Researcher: How does a small helical protein grip a surface that mixes acidic loops and exposed backbone with arginines and a few greasy side chains? The target is a PspA-associated domain-containing protein from Actinomycetota.

Target sequence: MIVRISGEGQWELPDDALPEFNELDRQIESAVRAQDATGLGLALRELDARVRRQGVAIDDDDLRDSDLIIPGPDSSLQDVATMLASDDRPDGLFPG

Starting minibinder: SYHFSPENFDKELTEVVKEVNEKFAEVKKEGKEEVKEKLRAEIKEIVREIQKLLKEVKDIKDVFKLAKFKKQLLKILKELDN

Predicted complex (target, then binder):
């Protein structure tokens, strides 16, 4: 699975790594609902760190398409709310 | 030869993708392999510029628009390889 971090780049994750992100996805959704900018920022930084740690960075000359776009670590509450409300993400940031 | 900015990419990429689709339609009707290779190289150059923009833009709506343009171009590139 190829994941793009908005404003940064692409990482390839094994498909069996996706369930590990469910707790972060819940934290991000909860922070947005509570308008908790601090909690959102912490969860987004942890999400970014996990993708970079568990994923393999895709070179800029690799033209493959992304399967998923996630918010960057400095995304605002409004940006993340827009992503979560989008038709592209009806069930949160990660499939499953 | 392609350069797009965060402020004007939508209009320019819309026109560029339209031109690529027109060239693809001509090549699909028995274009020479030499012409197909030139079109492949042009598409790859455009996609590389889109990838540079994807690292620069911060507005999530612009990110989704750029990703959509990339997807359209990669679909044409895949069809040229068949």
């Amino acid at each position: 699975m190829i994941v793009r971090i908005s404003g940064e780049g692409q990482w390839e994750l094994p498909d069996d790594a996706l369930p590990e992100f469910n707790e972060l996805d819940r934290q991000i959704e909860s922070a947005v609902r509570a308008q908790d900018a601090t909690g959102l920022g912490l969860a987004l930084r942890e999400l970014d760190a996990r993708v970079r740690r568990q994923g393999v960075a895709i070179d800029d000359d690799d033209l493959r398409d992304s399967d998923l776009i996630i918010p960057g670590p400095d995304s605002s509450l409004q940006d993340v709310a827009t992503m979560l409300a989008s038709d592209d993400r009806p069930d949160g940031l990660f499939p499953g | 030869s392609y350069h797009f900015s965060p402020e004007n990419f939508d209009k320019e990429l819309t026109e560029v993708v339209k031109e690529v689709n027109e060239k693809f339609a001509e090549v699909k009707k028995e274009g020479k392999e030499e012409v197909k290779e030139k079109l492949r190289a042009e598409i790859k150059e455009i996609v590389r510029e889109i990838q540079k923009l994807l690292k620069e833009v911060k507005d999530i709506k612009d990110v989704f628009k750029l990703a959509k343009f990339k997807k359209q171009l990669l679909k044409i590139l895949k069809e040229l390889d068949n």

Modeller: It has to make up for the water it strips from polar groups while covering the nonpolar ones. Here the binder's second and third helices face the site. All the structures and binding outcomes we discuss come from computational prediction, not measurement.

Researcher: How does glycine in place of the binder's Leu54 change affinity?

Modeller: It probably lowers it sharply. Leucine, in the second helix, rests against target Arg4, whereas glycine only grazes Arg4, Gly7 and Glu8. New hydrogen bonds from binder Gln51 and Lys70 apparently cannot compensate in this setting.

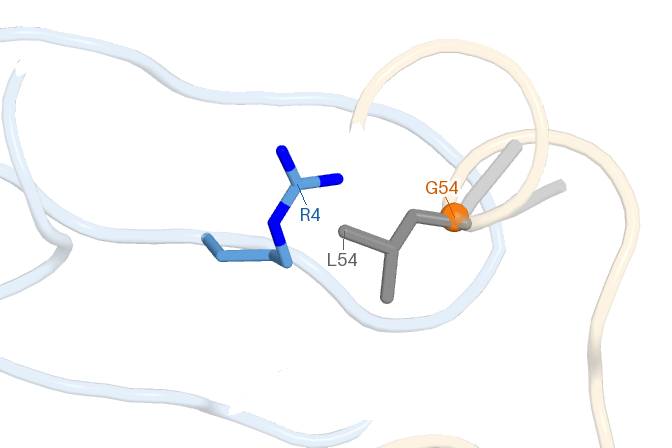
Glycine in place of Leu54 near Arg4, with the old side chain gray, the new residue orange and target residues blue. The close-ups each come from a single predicted structure, whose polar contacts are dashed; the text counts only contacts that most of the models share.

Researcher: Does lysine in place of binder Arg48 improve recognition of the target?

Modeller: No, predicted recognition is essentially unaffected. Both long, positive side chains merely brush target Leu63 from the second helix. The starting sequence remains the working design.

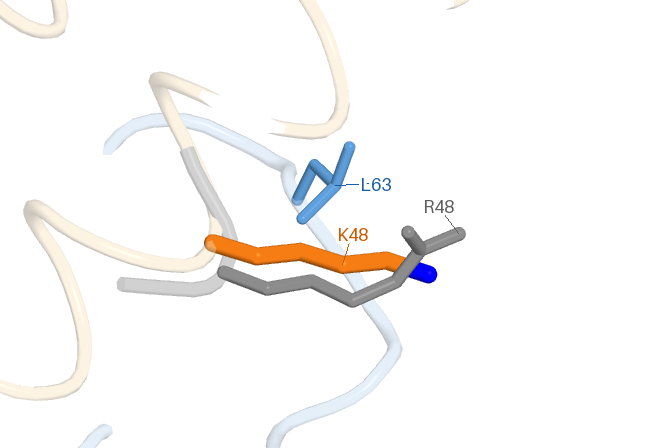
Lysine in place of Arg48, with target Leu63.

Researcher: Should I prioritize isoleucine in place of Leu74, in the binder's third helix?

Modeller: No, predicted binding falls. Leucine lies against target Leu63 and Asp65, but isoleucine keeps only Leu63. Branching closer to the backbone may fit this spot less well.

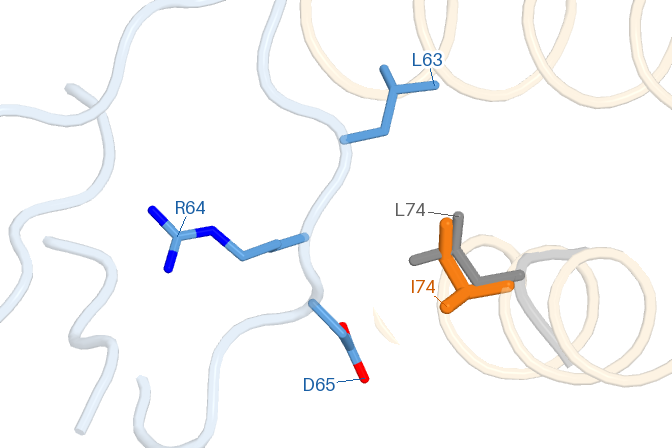
Isoleucine in place of Leu74, with target Leu63, Arg64 and Asp65.

Researcher: Does combining histidine in place of binder Leu54, glutamine in place of Lys55 and isoleucine in place of Val63 reduce binding?

Modeller: Yes, the predicted drop is large, and the variant has no reliable placement. The original residues supply packing on target Arg4, a salt bridge to Asp60 and packing on Ile69, respectively. No single mutation can be blamed.

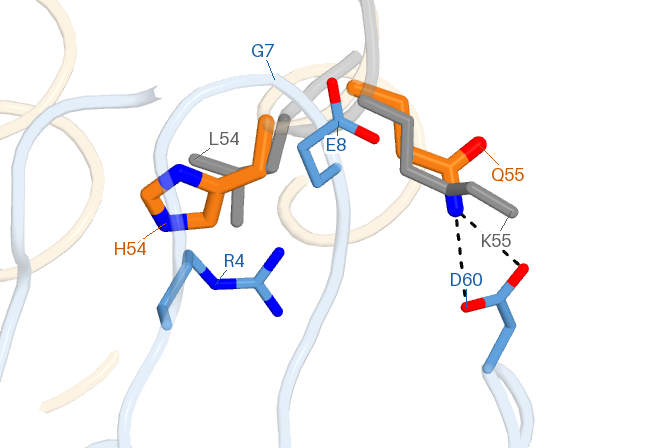
Histidine in place of Leu54 and glutamine in place of Lys55, with target Arg4, Gly7, Glu8 and Asp60.

Researcher: Would you expect arginine in place of binder Leu54 to loosen the hold?

Modeller: Yes, I expect it to loosen greatly, and the complex becomes uncertain. Leucine's neighbour is target Arg4, so another bulky positive group might bring repulsion and crowding.

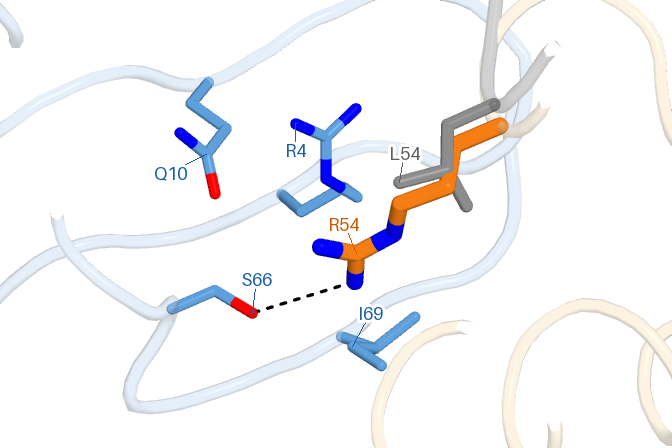
Arginine in place of Leu54, with target Arg4, Gln10, Ser66 and Ile69.

Researcher: What does phenylalanine in place of binder Gln51 do to affinity?

Modeller: It probably lowers it severely, leaving no dependable binding arrangement. From the second helix, glutamine hydrogen-bonds to the backbone of target Asp60 and leans on Leu63. A phenyl ring cannot supply that bond.

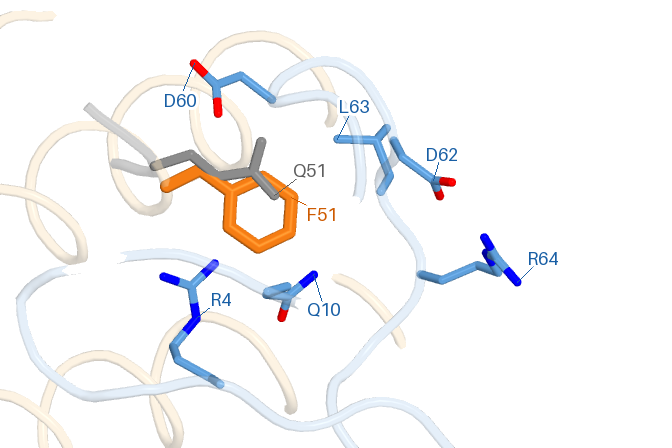
Phenylalanine in place of Gln51, with target Arg4, Asp60, Asp62 and Leu63.

Researcher: Does recognition improve with arginine in place of binder Lys36, asparagine in place of Gln51 and arginine in place of Lys52?

Modeller: Yes, predicted recognition improves, and this becomes the working design. Asn51 gives up target Leu63 but keeps the Asp60 backbone bond and adds hydrogen bonds to Arg4 and the Asp62 backbone. Arg36 makes no lasting contact, and Arg52 only skims Asp60. Elsewhere, binder Arg48, Lys55 and Lys70 pick up target Asp61, Gly9 and Gln10, respectively. The shorter amide is a plausible contributor, but the mutations arrive together, so the credit is unresolved.

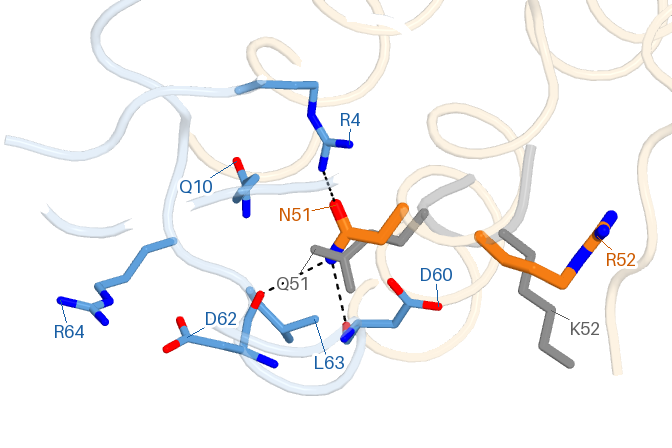
Asparagine in place of Gln51 and arginine in place of Lys52, with target Arg4, Gln10, Asp60 and Asp62.

Researcher: Is valine in place of binder Lys70 worth prioritizing?

Modeller: No, predicted binding falls steeply. Lysine reaches from the third helix to hydrogen-bond with target Gln10 and the Arg64 backbone, while valine hardly reaches Asp65. Those bonds seem to outweigh any repulsion between lysine and nearby target Arg4.

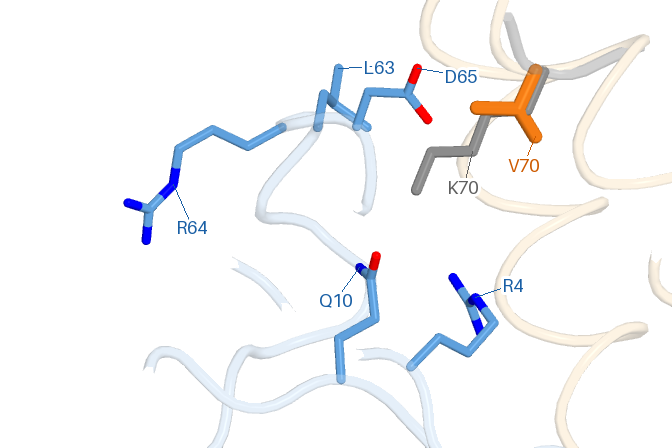
Valine in place of Lys70, with target Arg4, Gln10, Arg64 and Asp65.

Researcher: Is binding reduced by aspartate in place of binder Lys55, arginine in place of Ile60 and isoleucine in place of Lys70 together?

Modeller: Yes, heavily in the prediction, with no trustworthy docking. Lys55's salt bridge to target Asp60 could turn into repulsion, a charge replaces the residue covering Thr82 and Met83, and isoleucine cannot make Lys70's hydrogen bonds. Any of these could contribute.

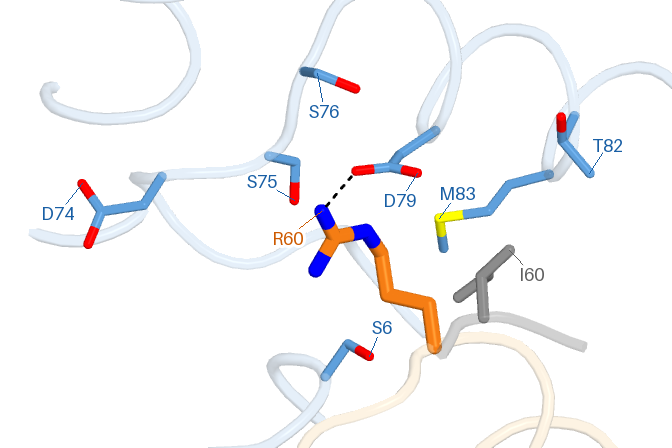
Arginine in place of Ile60, with target Asp79, Thr82 and Met83.

Researcher: Would proline in place of binder Ile60 loosen the hold?

Modeller: No, it is predicted to tighten it, and the mutation joins the working design. Proline keeps isoleucine's packing on target Thr82 and Met83 and adds Asp79. It sits near the start of the third helix, where its rigid ring is usually tolerated and may steady the backbone.

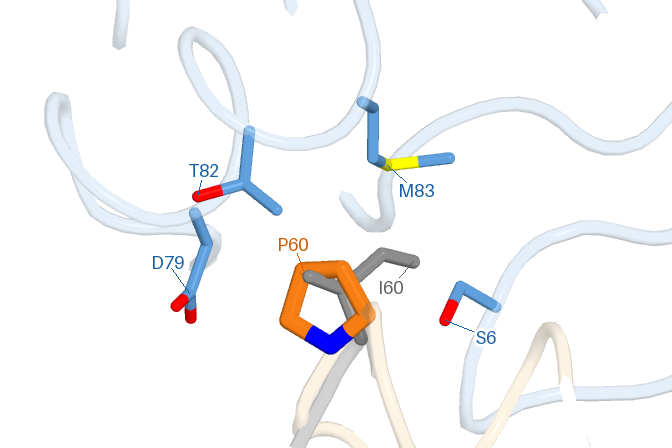
Proline in place of Ile60, with target Asp79, Thr82 and Met83.

Researcher: How does asparagine in place of binder Arg48 affect affinity?

Modeller: It probably lowers it a great deal. In the working design, arginine now forms a salt bridge with target Asp61. Asparagine still touches that residue but cannot pair with its charge, and binder Lys55 also loses target Gly9.

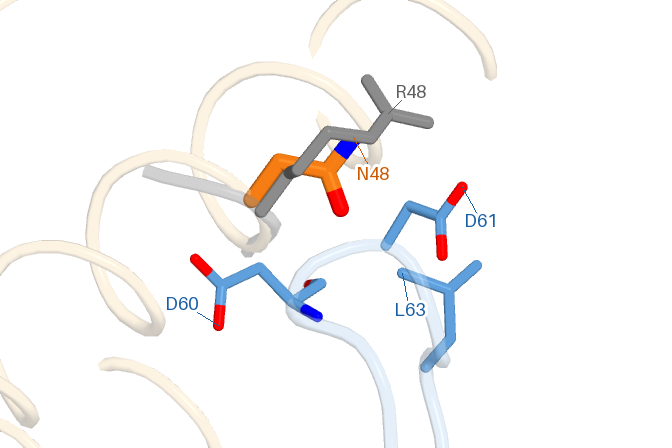
Asparagine in place of Arg48, with target Asp60, Asp61 and Leu63.

Researcher: Does glycine in place of Val57, in the loop between the binder's contacting helices, improve recognition?

Modeller: No, predicted recognition is much worse. Valine only brushes target Ser6 and Gly7, and glycine actually gains a backbone hydrogen bond to Gly7. But binder Arg48 loses target Asp61, and Asn51 loses its bond to Arg4. A floppier loop may unsettle the neighbouring helix.

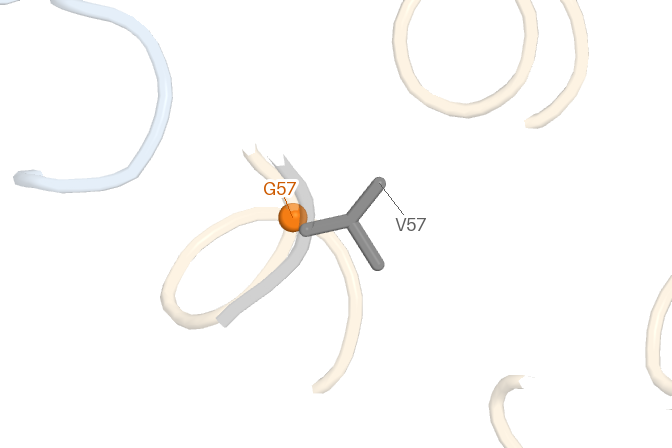
Glycine in place of Val57, with no target residue near enough to be drawn.

Researcher: Should I prioritize phenylalanine in place of binder Asn51?

Modeller: No, computed binding drops sharply. The ring settles on target Leu63, giving up the hydrogen bonds to Arg4 and the backbones of Asp60 and Asp62. Binder Lys70 trades target Gln10 for Asp65 and Ser66. Nonpolar contact seems a poor substitute for that network.

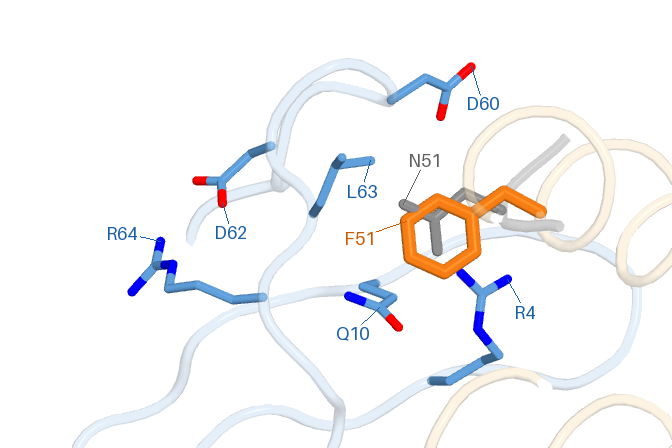
Phenylalanine in place of Asn51, with target Arg4, Asp60, Asp62 and Leu63.

Researcher: Does aspartate in place of binder Asn51 reduce binding?

Modeller: Yes, predicted binding is far weaker, and the variant's placement is uncertain. Aspartate matches asparagine's size but lacks its side-chain NH2. It presumably cannot donate to the target's backbone carbonyls, and it brings negative charge to an acidic loop.

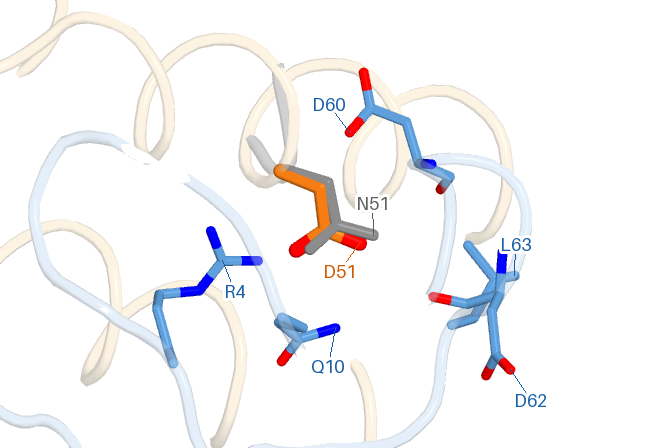
Aspartate in place of Asn51, overlaid on the earlier design's pose, with target Arg4, Asp60 and Asp62.

Researcher: Would you expect glutamate in place of binder Lys61 to loosen the hold?

Modeller: No, the modelled hold is about the same. Lysine just grazes target Thr82 from the third helix, and glutamate makes no persistent contact, so little seems at stake. The working design keeps lysine.

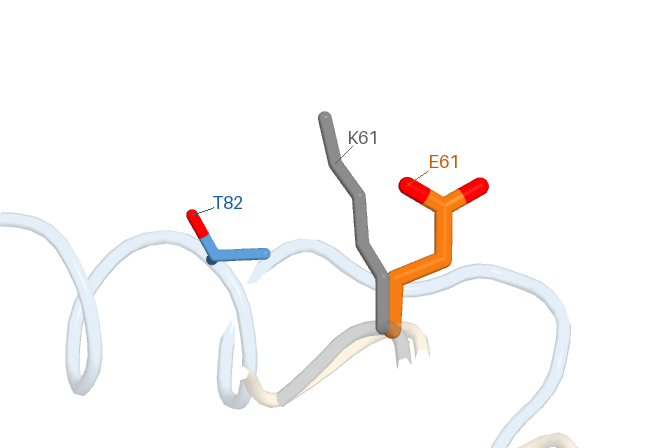
Glutamate in place of Lys61, with target Thr82.

Researcher: How does glycine in place of binder Leu54 change affinity in the current working design?

Modeller: It probably raises it, and the mutation is carried forward. Glycine keeps the backbone bond that leucine now makes with target Gly7, and replaces packing on Arg4 with a hydrogen bond from its own backbone. Binder Asn51 gains target Gln10, and Lys58 settles against Gly7. The same mutation fares badly in the starting design, so the intervening changes, perhaps Asn51 or Pro60, may let the binder exploit the freed space.

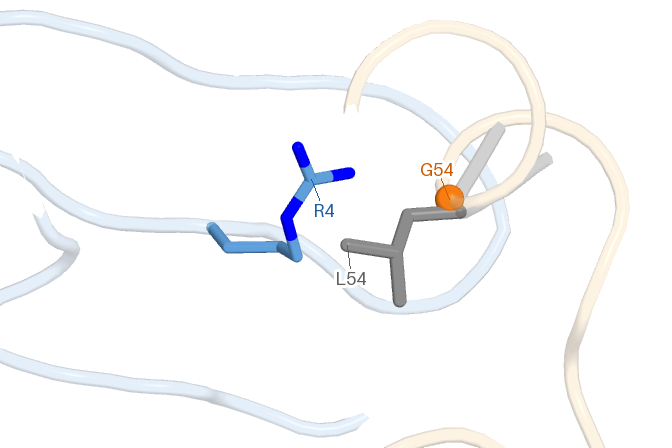
Glycine in place of Leu54, with target Arg4.

Researcher: Does glutamate in place of binder Lys68 improve recognition?

Modeller: No, predicted recognition barely moves, and lysine stays. This third-helix position loses its salt bridge to target Asp88, and binder Lys71 loses its own to Asp65. The contacts do not explain why that costs so little.

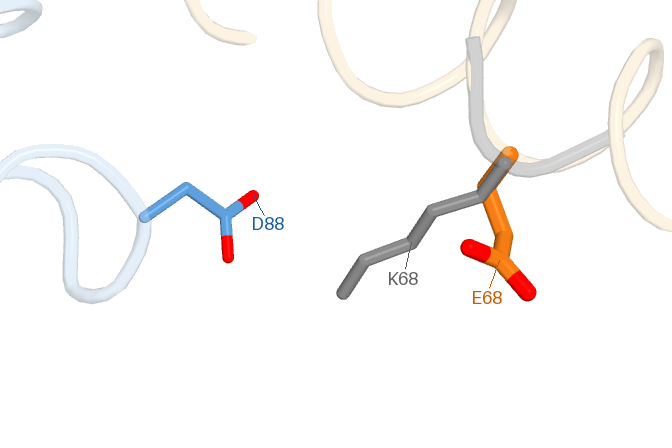
Glutamate in place of Lys68, with target Asp88.

Researcher: Should I prioritize lysine in place of binder Pro60?

Modeller: No, predicted binding falls a long way. Lysine still touches target Asp79 and Met83 and hydrogen-bonds to Ser75, but it loses Thr82, while binder Lys58 leaves Gly7. This patch seems to prefer a compact nonpolar residue.

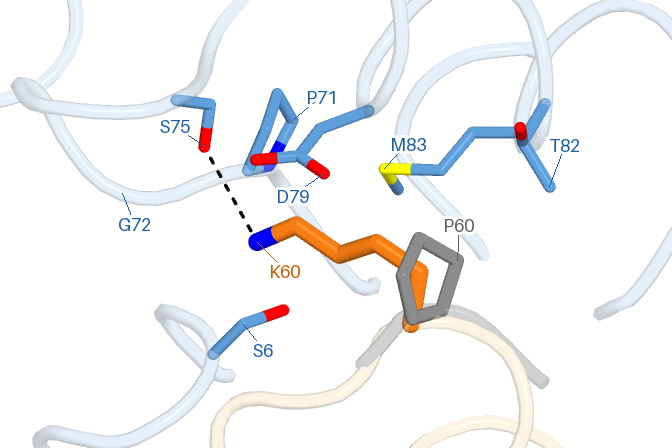
Lysine in place of Pro60, with target Ser75, Asp79, Thr82 and Met83.

Researcher: Does tyrosine in place of binder Phe64 reduce binding?

Modeller: No, predicted binding holds about level. Both rings extend from the third helix onto target Met83 and Ser86, with tyrosine exchanging Asp88 and Arg89 for Ile69. The hydroxyl offers no evident advantage, so phenylalanine stays.

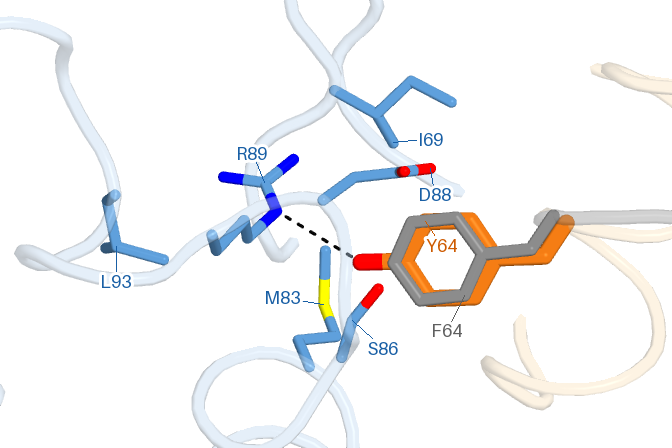
Tyrosine in place of Phe64, with target Ile69, Met83, Ser86, Asp88 and Arg89.

Researcher: Which design is best overall?

Modeller: The one carrying Arg36, Asn51, Arg52, Gly54 and Pro60. Its interface is confidently modelled, and it is predicted to bind far better than the starting design.

Final sequence: SYHFSPENFDKELTEVVKEVNEKFAEVKKEGKEEVREKLRAEIKEIVREINRLGKEVKDPKDVFKLAKFKKQLLKILKELDN

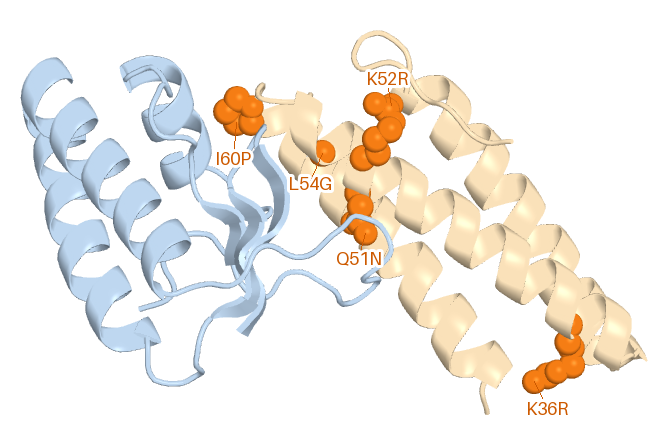
The final complex, with the target pale blue, the binder pale orange and side chains that differ from the start as orange spheres.

Researcher: So what does this target want from a binder?

Modeller: The predictions favor a polar network around the target's Arg4, Gln10 and the loop from Asp60 to Arg64. The binder needs an amide at 51 and the reach and hydrogen bonding of lysine at 70. Arg48 pairs with target Asp61, and Lys55 with Asp60, though Lys55 is never varied alone. Glycine at 54 is favored only with the other changes in place.

Around that network, they favor nonpolar cover from the binder: proline at 60 against target Thr82 and Met83, an aromatic ring at 64, and leucine over isoleucine at 74. Binder Val47 and Val63 add packing on target Leu63 and Ile69.

They argue against phenylalanine or aspartate at binder position 51, arginine at 54, glycine at 57, lysine at 60, and short side chains at 48 or 70. Charge reversal at 61 or 68 appears tolerated, so not every modelled salt bridge needs preserving.